The target is a DUF86 domain-containing protein from a Leptospiraceae bacterium.

Target sequence: MKGNPSDKLRIEHALGAISEIESFVSGKDYEAYNSDSMLKSACMHQLAIIGDAFANINKKTKEEYSSVDWKGFIGLRIRVVHVYFDIDYRLVWEIIQNELPELKNQLLEIYNSYLV

Starting minibinder sequence: HLSEREIRAAIRRKIRQLKAYLPSLFERLAAAVPEQEVADANGETDPDAAGNKLFIKVLRFAIKSVQQEIAYLQSLLQ

Modelled complex:
């Protein structure tokens, strides 16, 4: 049996957070997203859940699946902050649209490795 | 209902906002590229360091998206 059972749960939490973001932004463009403060907060919360899950993933798992940008998603909140602590929601939107689909496929690969 | 004059003014205002935003993306990209992870002599990277790969990709996409939006909005004024 391969993998860390705690890591399986953390992968499940990250996949759940991606699913929530997909639901939240379904059918929306950037202007709709950017005009909705609750939507922006909900998406950031889910991205933080991904980062927290990744911070707790075992080092061996991260080395085994090194194609995943573990560090990028752990450090995401710091990276999307403008000078004077404003969140750059354009960058958050680009992560959601252009990076989460690839991440989802990578995490499904890891998750499926636990189904043996 | 917005008049044609009001619509064109809103478009010009949006172009100005995007043009004012764009330099910040270039500055952040330039700062992020030198900070890209470099493996140590053993081929290892610090697993706890904030990764620049995602951020560089996102900045490049954002720059392209903003430039395309500016060009599109300018075309509406012609």
């Amino acid at each position: 049996m391969k993998g860390n059972p705690s890591d399986k749960l953390r992968i499940e939490h990250a996949l759940g957070a991606i699913s929530e973001i997909e639901s939240f932004v379904s059918g929306k463009d950037y202007e709709a997203y950017n005009s909705d403060s609750m939507l922006k907060s909900a998406c950031m919360h889910q991205l933080a859940i991904i980062g927290d899950a990744f911070a707790n993933i075992n080092k061996k798992t991260k080395e085994e699946y090194s194609s995943v940008d573990w560090k990028g998603f752990i450090g995401l909140r710091i990276r999307v902050v403008h000078v004077y602590f404003d969140i750059d929601y354009r960058l958050v939107w680009e992560i959601i649209q252009n990076e989460l689909p690839e991440l989802k496929n990578q995490l499904l690969e890891i998750y499926n490795s636990y189904l043996v | 209902h917005l008049s044609e004059r009001e619509i064109r003014a809103a478009i010009r205002r949006k172009i100005r906002q995007l043009k004012a935003y764009l330099p910040s993306l270039f500055e952040r990209l330039a700062a992020a590229v030198p900070e890209q992870e470099v493996a140590d002599a053993n081929g290892e990277t610090d697993p706890d360091a904030a990764g620049n790969k995602l951020f560089i990709k996102v900045l490049r996409f954002a720059i392209k998206s903003v430039q395309q939006e500016i060009a599109y909005l300018q075309s509406l004024l012609q």

All structures and binding effects described here are computed, not measured.

## Position 61

The first variant changes F to Y at position 61, in the binder's second helix, where the phenylalanine rests against target N98. All told, this variant is predicted to bind the target more strongly than the starting design.

Y61 keeps N98, also packs against target E94 and E99, and hydrogen bonds to E99. The added hydroxyl probably suits the ring to this polar, acidic patch. The variant becomes the parent, the best design so far, on which the next substitution is made.

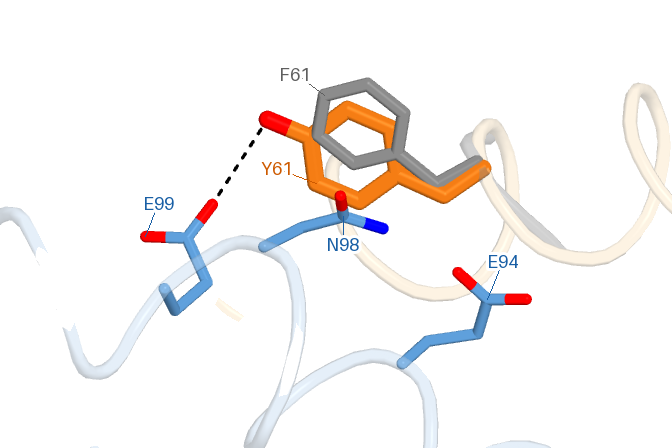
F to Y at position 61 beside target E94, N98 and E99, with the old side chain gray, the new one orange and target residues blue. In every panel, a dashed line is a polar contact in that particular model; the description keeps to bonds found in a majority of the models.

## Position 58

Next comes V to I at position 58, a helix 2 residue lying against target L91 and I95. Carrying isoleucine, the binder forms a predicted interaction that roughly matches the parent's.

I58 touches the same residues. This hydrophobic spot seems to accept an extra carbon without rewarding it, and the parent keeps valine.

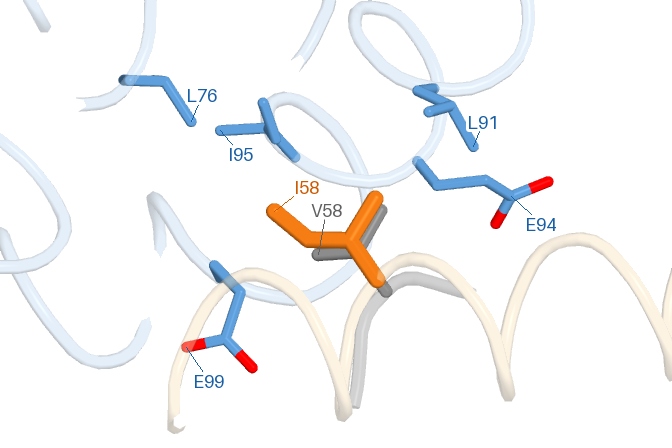
V to I at position 58, with target L76, L91, E94, I95 and E99.

## Position 14

In helix 1, binder K14 forms a salt bridge with target E31. If you change K to W at position 14, predicted binding goes down sharply.

The tryptophan finds no lasting contact with the target. A neutral ring cannot replace the charge pairing, which likely contributes to the loss. Lysine stays.

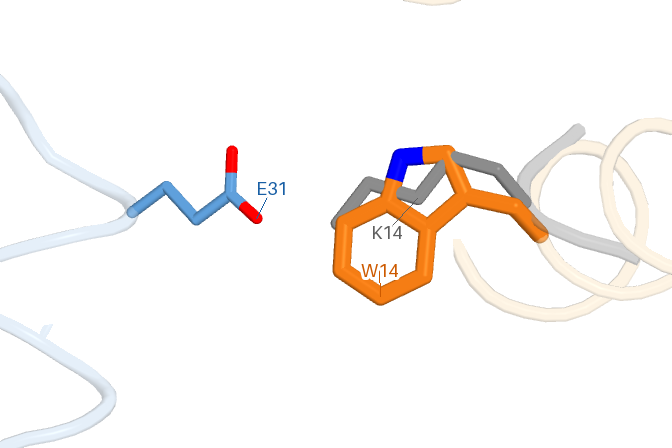
K to W at position 14, with target E31.

## Position 57

This variant changes K to R at position 57, where the helix 2 lysine pairs with target E99. Relative to the parent, modelled binding is essentially unchanged.

R57 bridges to target D69 as well as E99. Either basic side chain appears to serve between these acids, and the substitution is not adopted here.

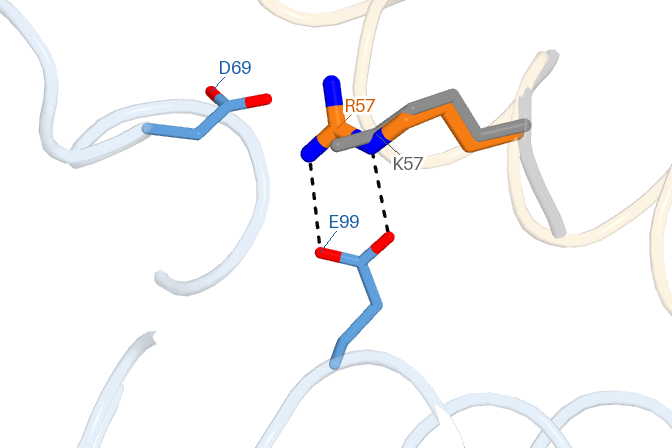
K to R at position 57, with target D69 and E99.

## Position 48

Binder D48, early in helix 2, sits near the like-charged target D69 and makes a backbone hydrogen bond to target K71. If the binder takes on D to F at position 48, its engagement with the target is expected to be preserved.

F48 packs against target I78, and the backbone bond shifts to target R79. One workable arrangement seems to replace another, so the parent stands.

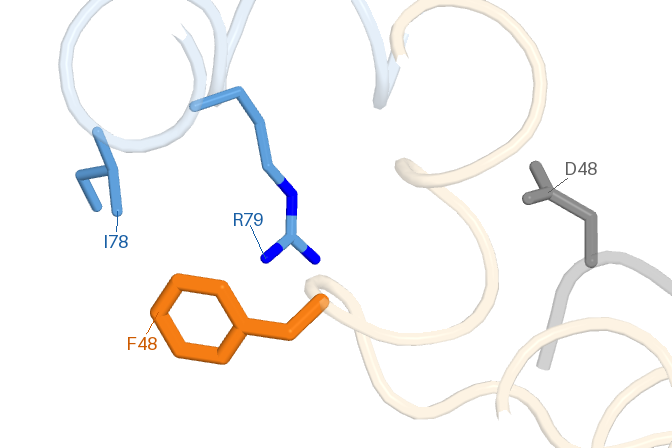
D to F at position 48, with target I78 and R79 and the old binder overlaid on the new pose.

## Positions 34, 45 and 57

This variant combines P to A at position 34 in helix 1, T to D at position 45 in the loop, and K to R at position 57. Neither P34 nor T45 holds a steady contact, while K57 pairs with target E99. The predicted outcome, compared with the parent, is a gain.

A34 and D45 have no steady contacts either, and R57 again reaches target D69 and E99. Elsewhere, binder E35 gains a salt bridge with target R79, while binder K14 moves near the like-charged target R90. Arginine alone made no clear difference, so the other substitutions or the combination may act indirectly, but none can be singled out. All three enter the new parent.

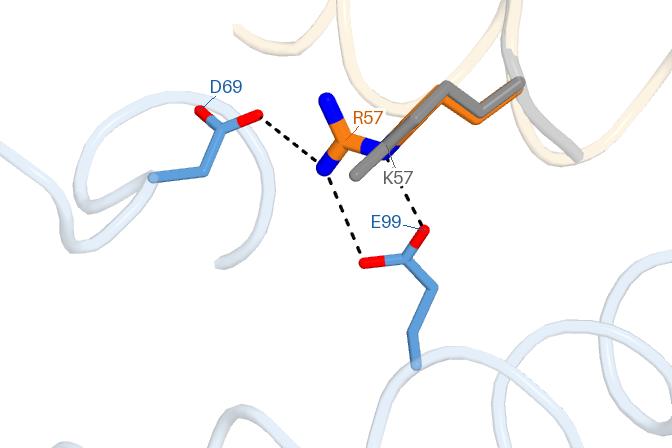
K to R at position 57 in the combined variant, with target D69 and E99.

## Position 25

Binder L25, in helix 1, only grazes target D88 and L91. The substitution is L to D at position 25. All told, this variant is predicted to bind far more weakly.

No reliable bound arrangement emerges, so its contacts cannot be read. Aspartate might repel D88 or disturb the binder's own helix packing. The parent retains leucine.

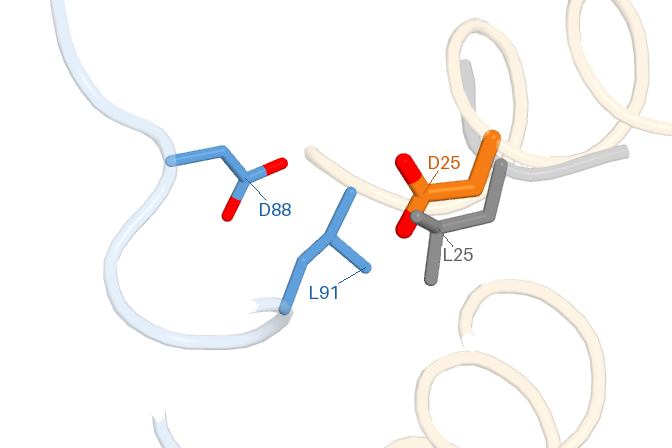
L to D at position 25, with target D88 and L91 and the variant overlaid on the earlier design's pose.

## Position 69

Now consider E to Q at position 69. This helix 2 glutamate forms a salt bridge with target R90 but lies near the like-charged target E31. With glutamine, the computed interaction is about as strong as the parent's.

Q69 hydrogen bonds to R90. Removing the charge plausibly gives up an attraction and a repulsion that offset each other. Glutamate remains.

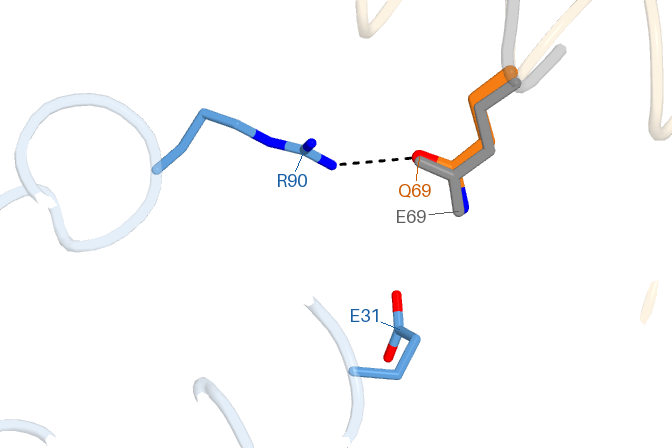
E to Q at position 69, with target E31 and R90.

## Position 47

Near the start of helix 2, binder P47 just brushes target K71. If you change P to E at position 47, predicted binding goes up.

E47 packs against target K71 and I74. Binder D48 gains a salt bridge with target R79, binder N52 packs against R79, and binder R28 against target D88, although binder L54 loses its backbone bond to target D69. The longer, flexible side chain may let this end of the helix settle more closely. This variant becomes the parent.

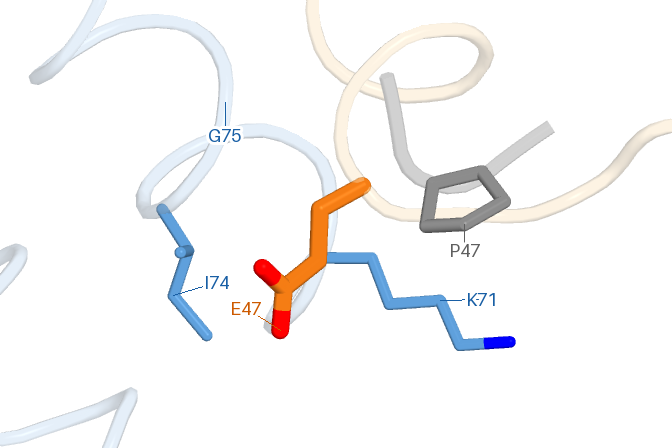
P to E at position 47, with target K71, I74 and G75 and the old binder overlaid on the new pose.

## Positions 14, 28 and 65

Here the substitutions are K to D at position 14, R to W at position 28, and S to Y at position 65. In helix 1, K14 and R28 form salt bridges with target E31 and D88, respectively; in helix 2, S65 hydrogen bonds to target R90 and E94. Relative to the parent, predicted binding deteriorates greatly.

D14 has no stable partner, W28 lies against target H82, and Y65 packs on E94 without serine's hydrogen bonds. Losing these polar pairings together probably explains the drop, though the blame cannot be divided. None is kept.

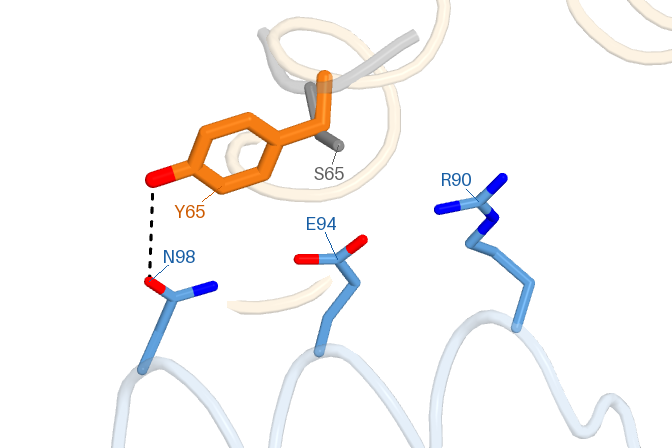
S to Y at position 65, with target R90, E94 and N98.

## Position 61 again

Binder Y61 covers target E94, N98 and E99 and hydrogen bonds to E99. If the binder takes on Y to T at position 61, its engagement is predicted to be impaired.

T61 touches only N98, and binder R57 loses its bridge to target D69. Threonine has a hydroxyl too, but is presumably too short to deliver it to E99 or cover the patch. Tyrosine stays.

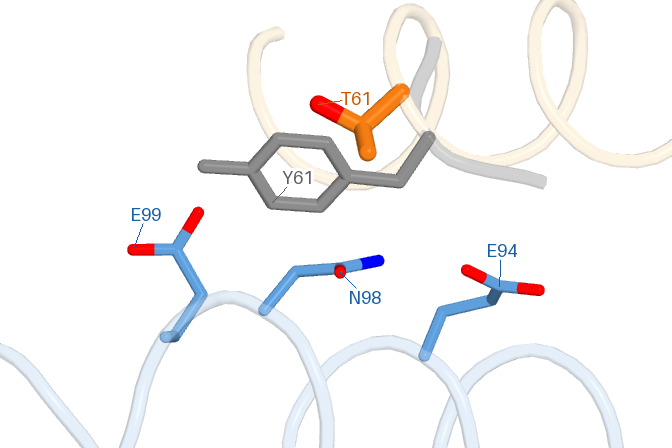
Y to T at position 61, with target E94, N98 and E99.

## Position 52

The next substitution is N to S at position 52, where the helix 2 asparagine packs against target R79. Against the parent, the computed outcome is a loss.

Serine hardly reaches R79. Binder D48 also loses its salt bridge there, and binder E47 leaves target I74, suggesting that asparagine helps seat this whole segment. The parent is unchanged.

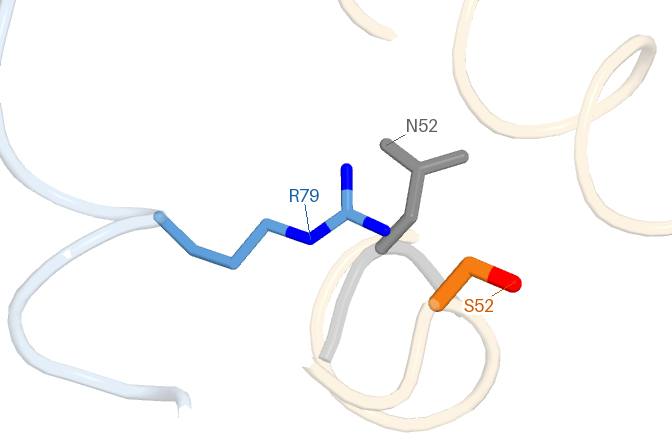
N to S at position 52, with target R79.

## Positions 47, 57 and 61

This variant makes E to D at position 47, R to K at position 57, and Y to R at position 61. In the parent, E47 touches target K71 and I74, R57 bridges target D69 and E99, and Y61 spans target E94, N98 and E99. All told, the variant is predicted to bind much more weakly.

D47 forms a salt bridge with K71 but leaves I74. K57 trades D69 for target E102, and R61 pairs with E99 but leaves E94. Binder L54 and F55 also lose packing on target L76 and L91, respectively. The new charge pairs apparently cannot offset the lost packing, although no single cause is isolated. All three are dropped.

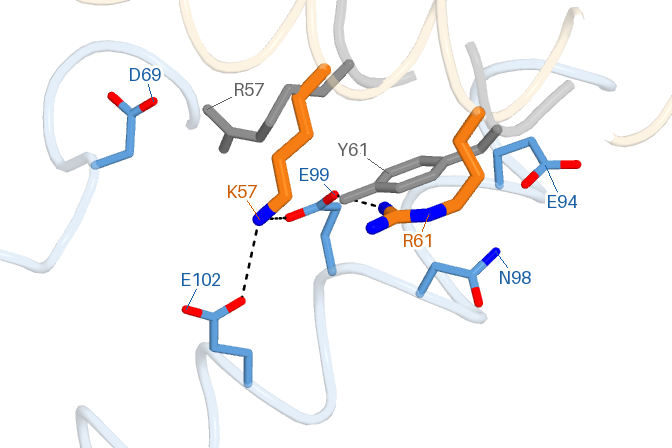
Y to R at position 61 and R to K at position 57, with target D69, E94, N98, E99 and E102.

## Position 66

Binder V66, in helix 2, makes only glancing contact with target R90. Carrying V to Y at position 66, the binder forms a modelled interaction far weaker than the parent's.

Y66 does pack against R90, but binder Y21 loses its hydrogen bond and packing with target D88, and binder R28 loses its packing there. The bulky ring likely crowds helix 1 out of place. Valine is retained.

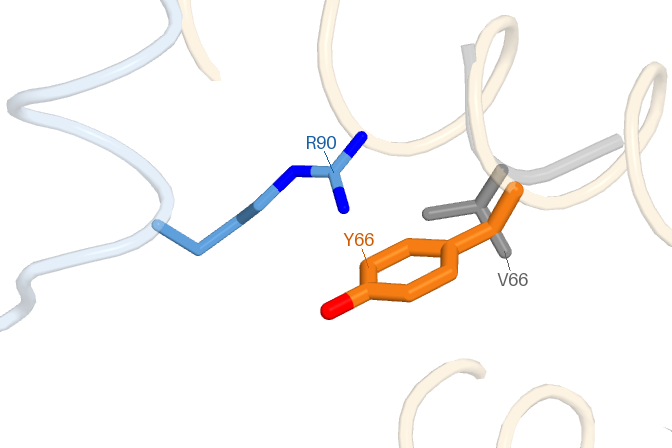
V to Y at position 66, with target R90.

## Position 54

Binder L54, in helix 2, nestles against target G72, F73, L76 and E99. If you change L to K at position 54, predicted binding goes down.

K54 keeps those neighbours and adds salt bridges to target D69 and E99, while binder R57 loses D69. The lysine may merely compete with R57 while putting charge on a largely nonpolar surface. Leucine stays.

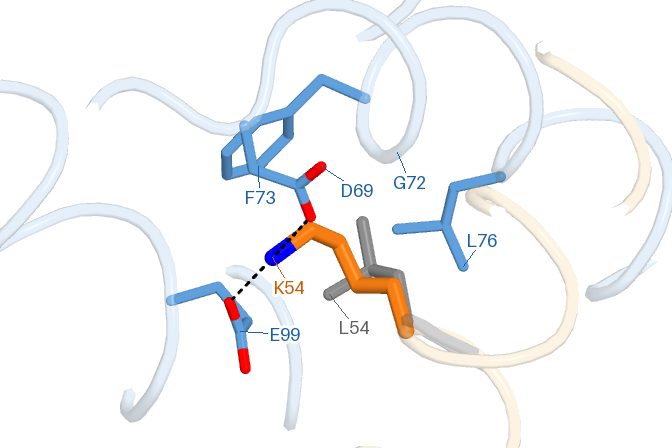
L to K at position 54, with target D69, G72, F73, L76 and E99.

## Positions 25, 48 and 52

This variant combines L to A at position 25, D to E at position 48, and N to P at position 52. L25 lightly touches target D88 and L91, D48 holds target R79 by a salt bridge and a backbone hydrogen bond, and N52 packs on R79. Compared with the parent, computed binding deteriorates steeply.

A25 has no steady contact, E48 only skims target K71, and P52 scarcely meets R79. A looser hold on R79, proline strain in the helix or a cavity left by leucine could each contribute. None is adopted.

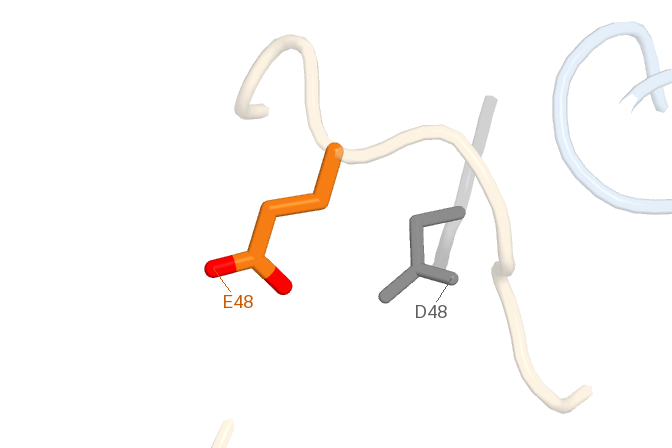
D to E at position 48, with the old binder overlaid on the new pose and no target residue near enough to draw.

## What the target wants

The best design is the variant that introduced E47. It carries F to Y at position 61, P to A at 34, T to D at 45, K to R at 57 and P to E at 47. Its modelled interface is confident, and it is predicted to bind far better than the start.

Final sequence: HLSEREIRAAIRRKIRQLKAYLPSLFERLAAAVAEQEVADANGEDDEDAAGNKLFIRVLRYAIKSVQQEIAYLQSLLQ

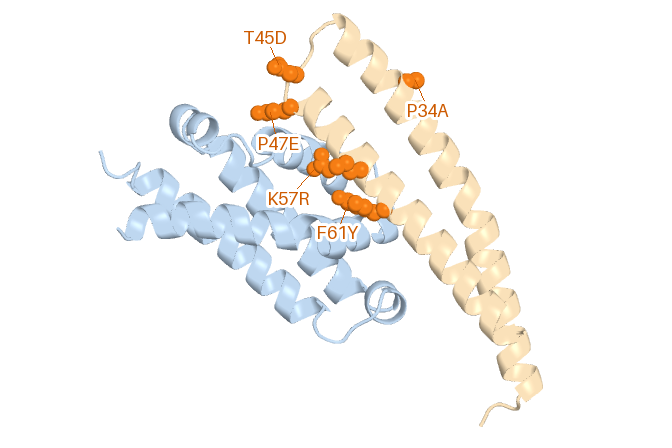
The final complex, with the target pale blue, the binder pale orange and the side chains that differ from the start as orange spheres.

The predictions favor a nonpolar centre on helix 2: leucine at binder position 54 against target F73 and L76, and valine or isoleucine at 58 against target L91 and I95. Binder F55 and L59 also pack on L91 but were not varied.

Around that centre, they favor tyrosine at binder position 61 for target E94, N98 and E99, a basic residue at 57 for target E99, and lysine at 14 for target E31. Glutamate at 47 suits target K71 and I74, asparagine at 52 suits target R79, and either glutamate or glutamine at 69 suits target R90. Binder Y21 and R28 at target D88, and binder S65 at target R90 and E94, look worth preserving, though none was changed alone.

The predictions disfavor aspartate at binder position 25, lysine at 54, a bulky ring at 14 or 66, and short side chains at 52 or 61. A new salt bridge or packing contact is best judged together with what its neighbours lose.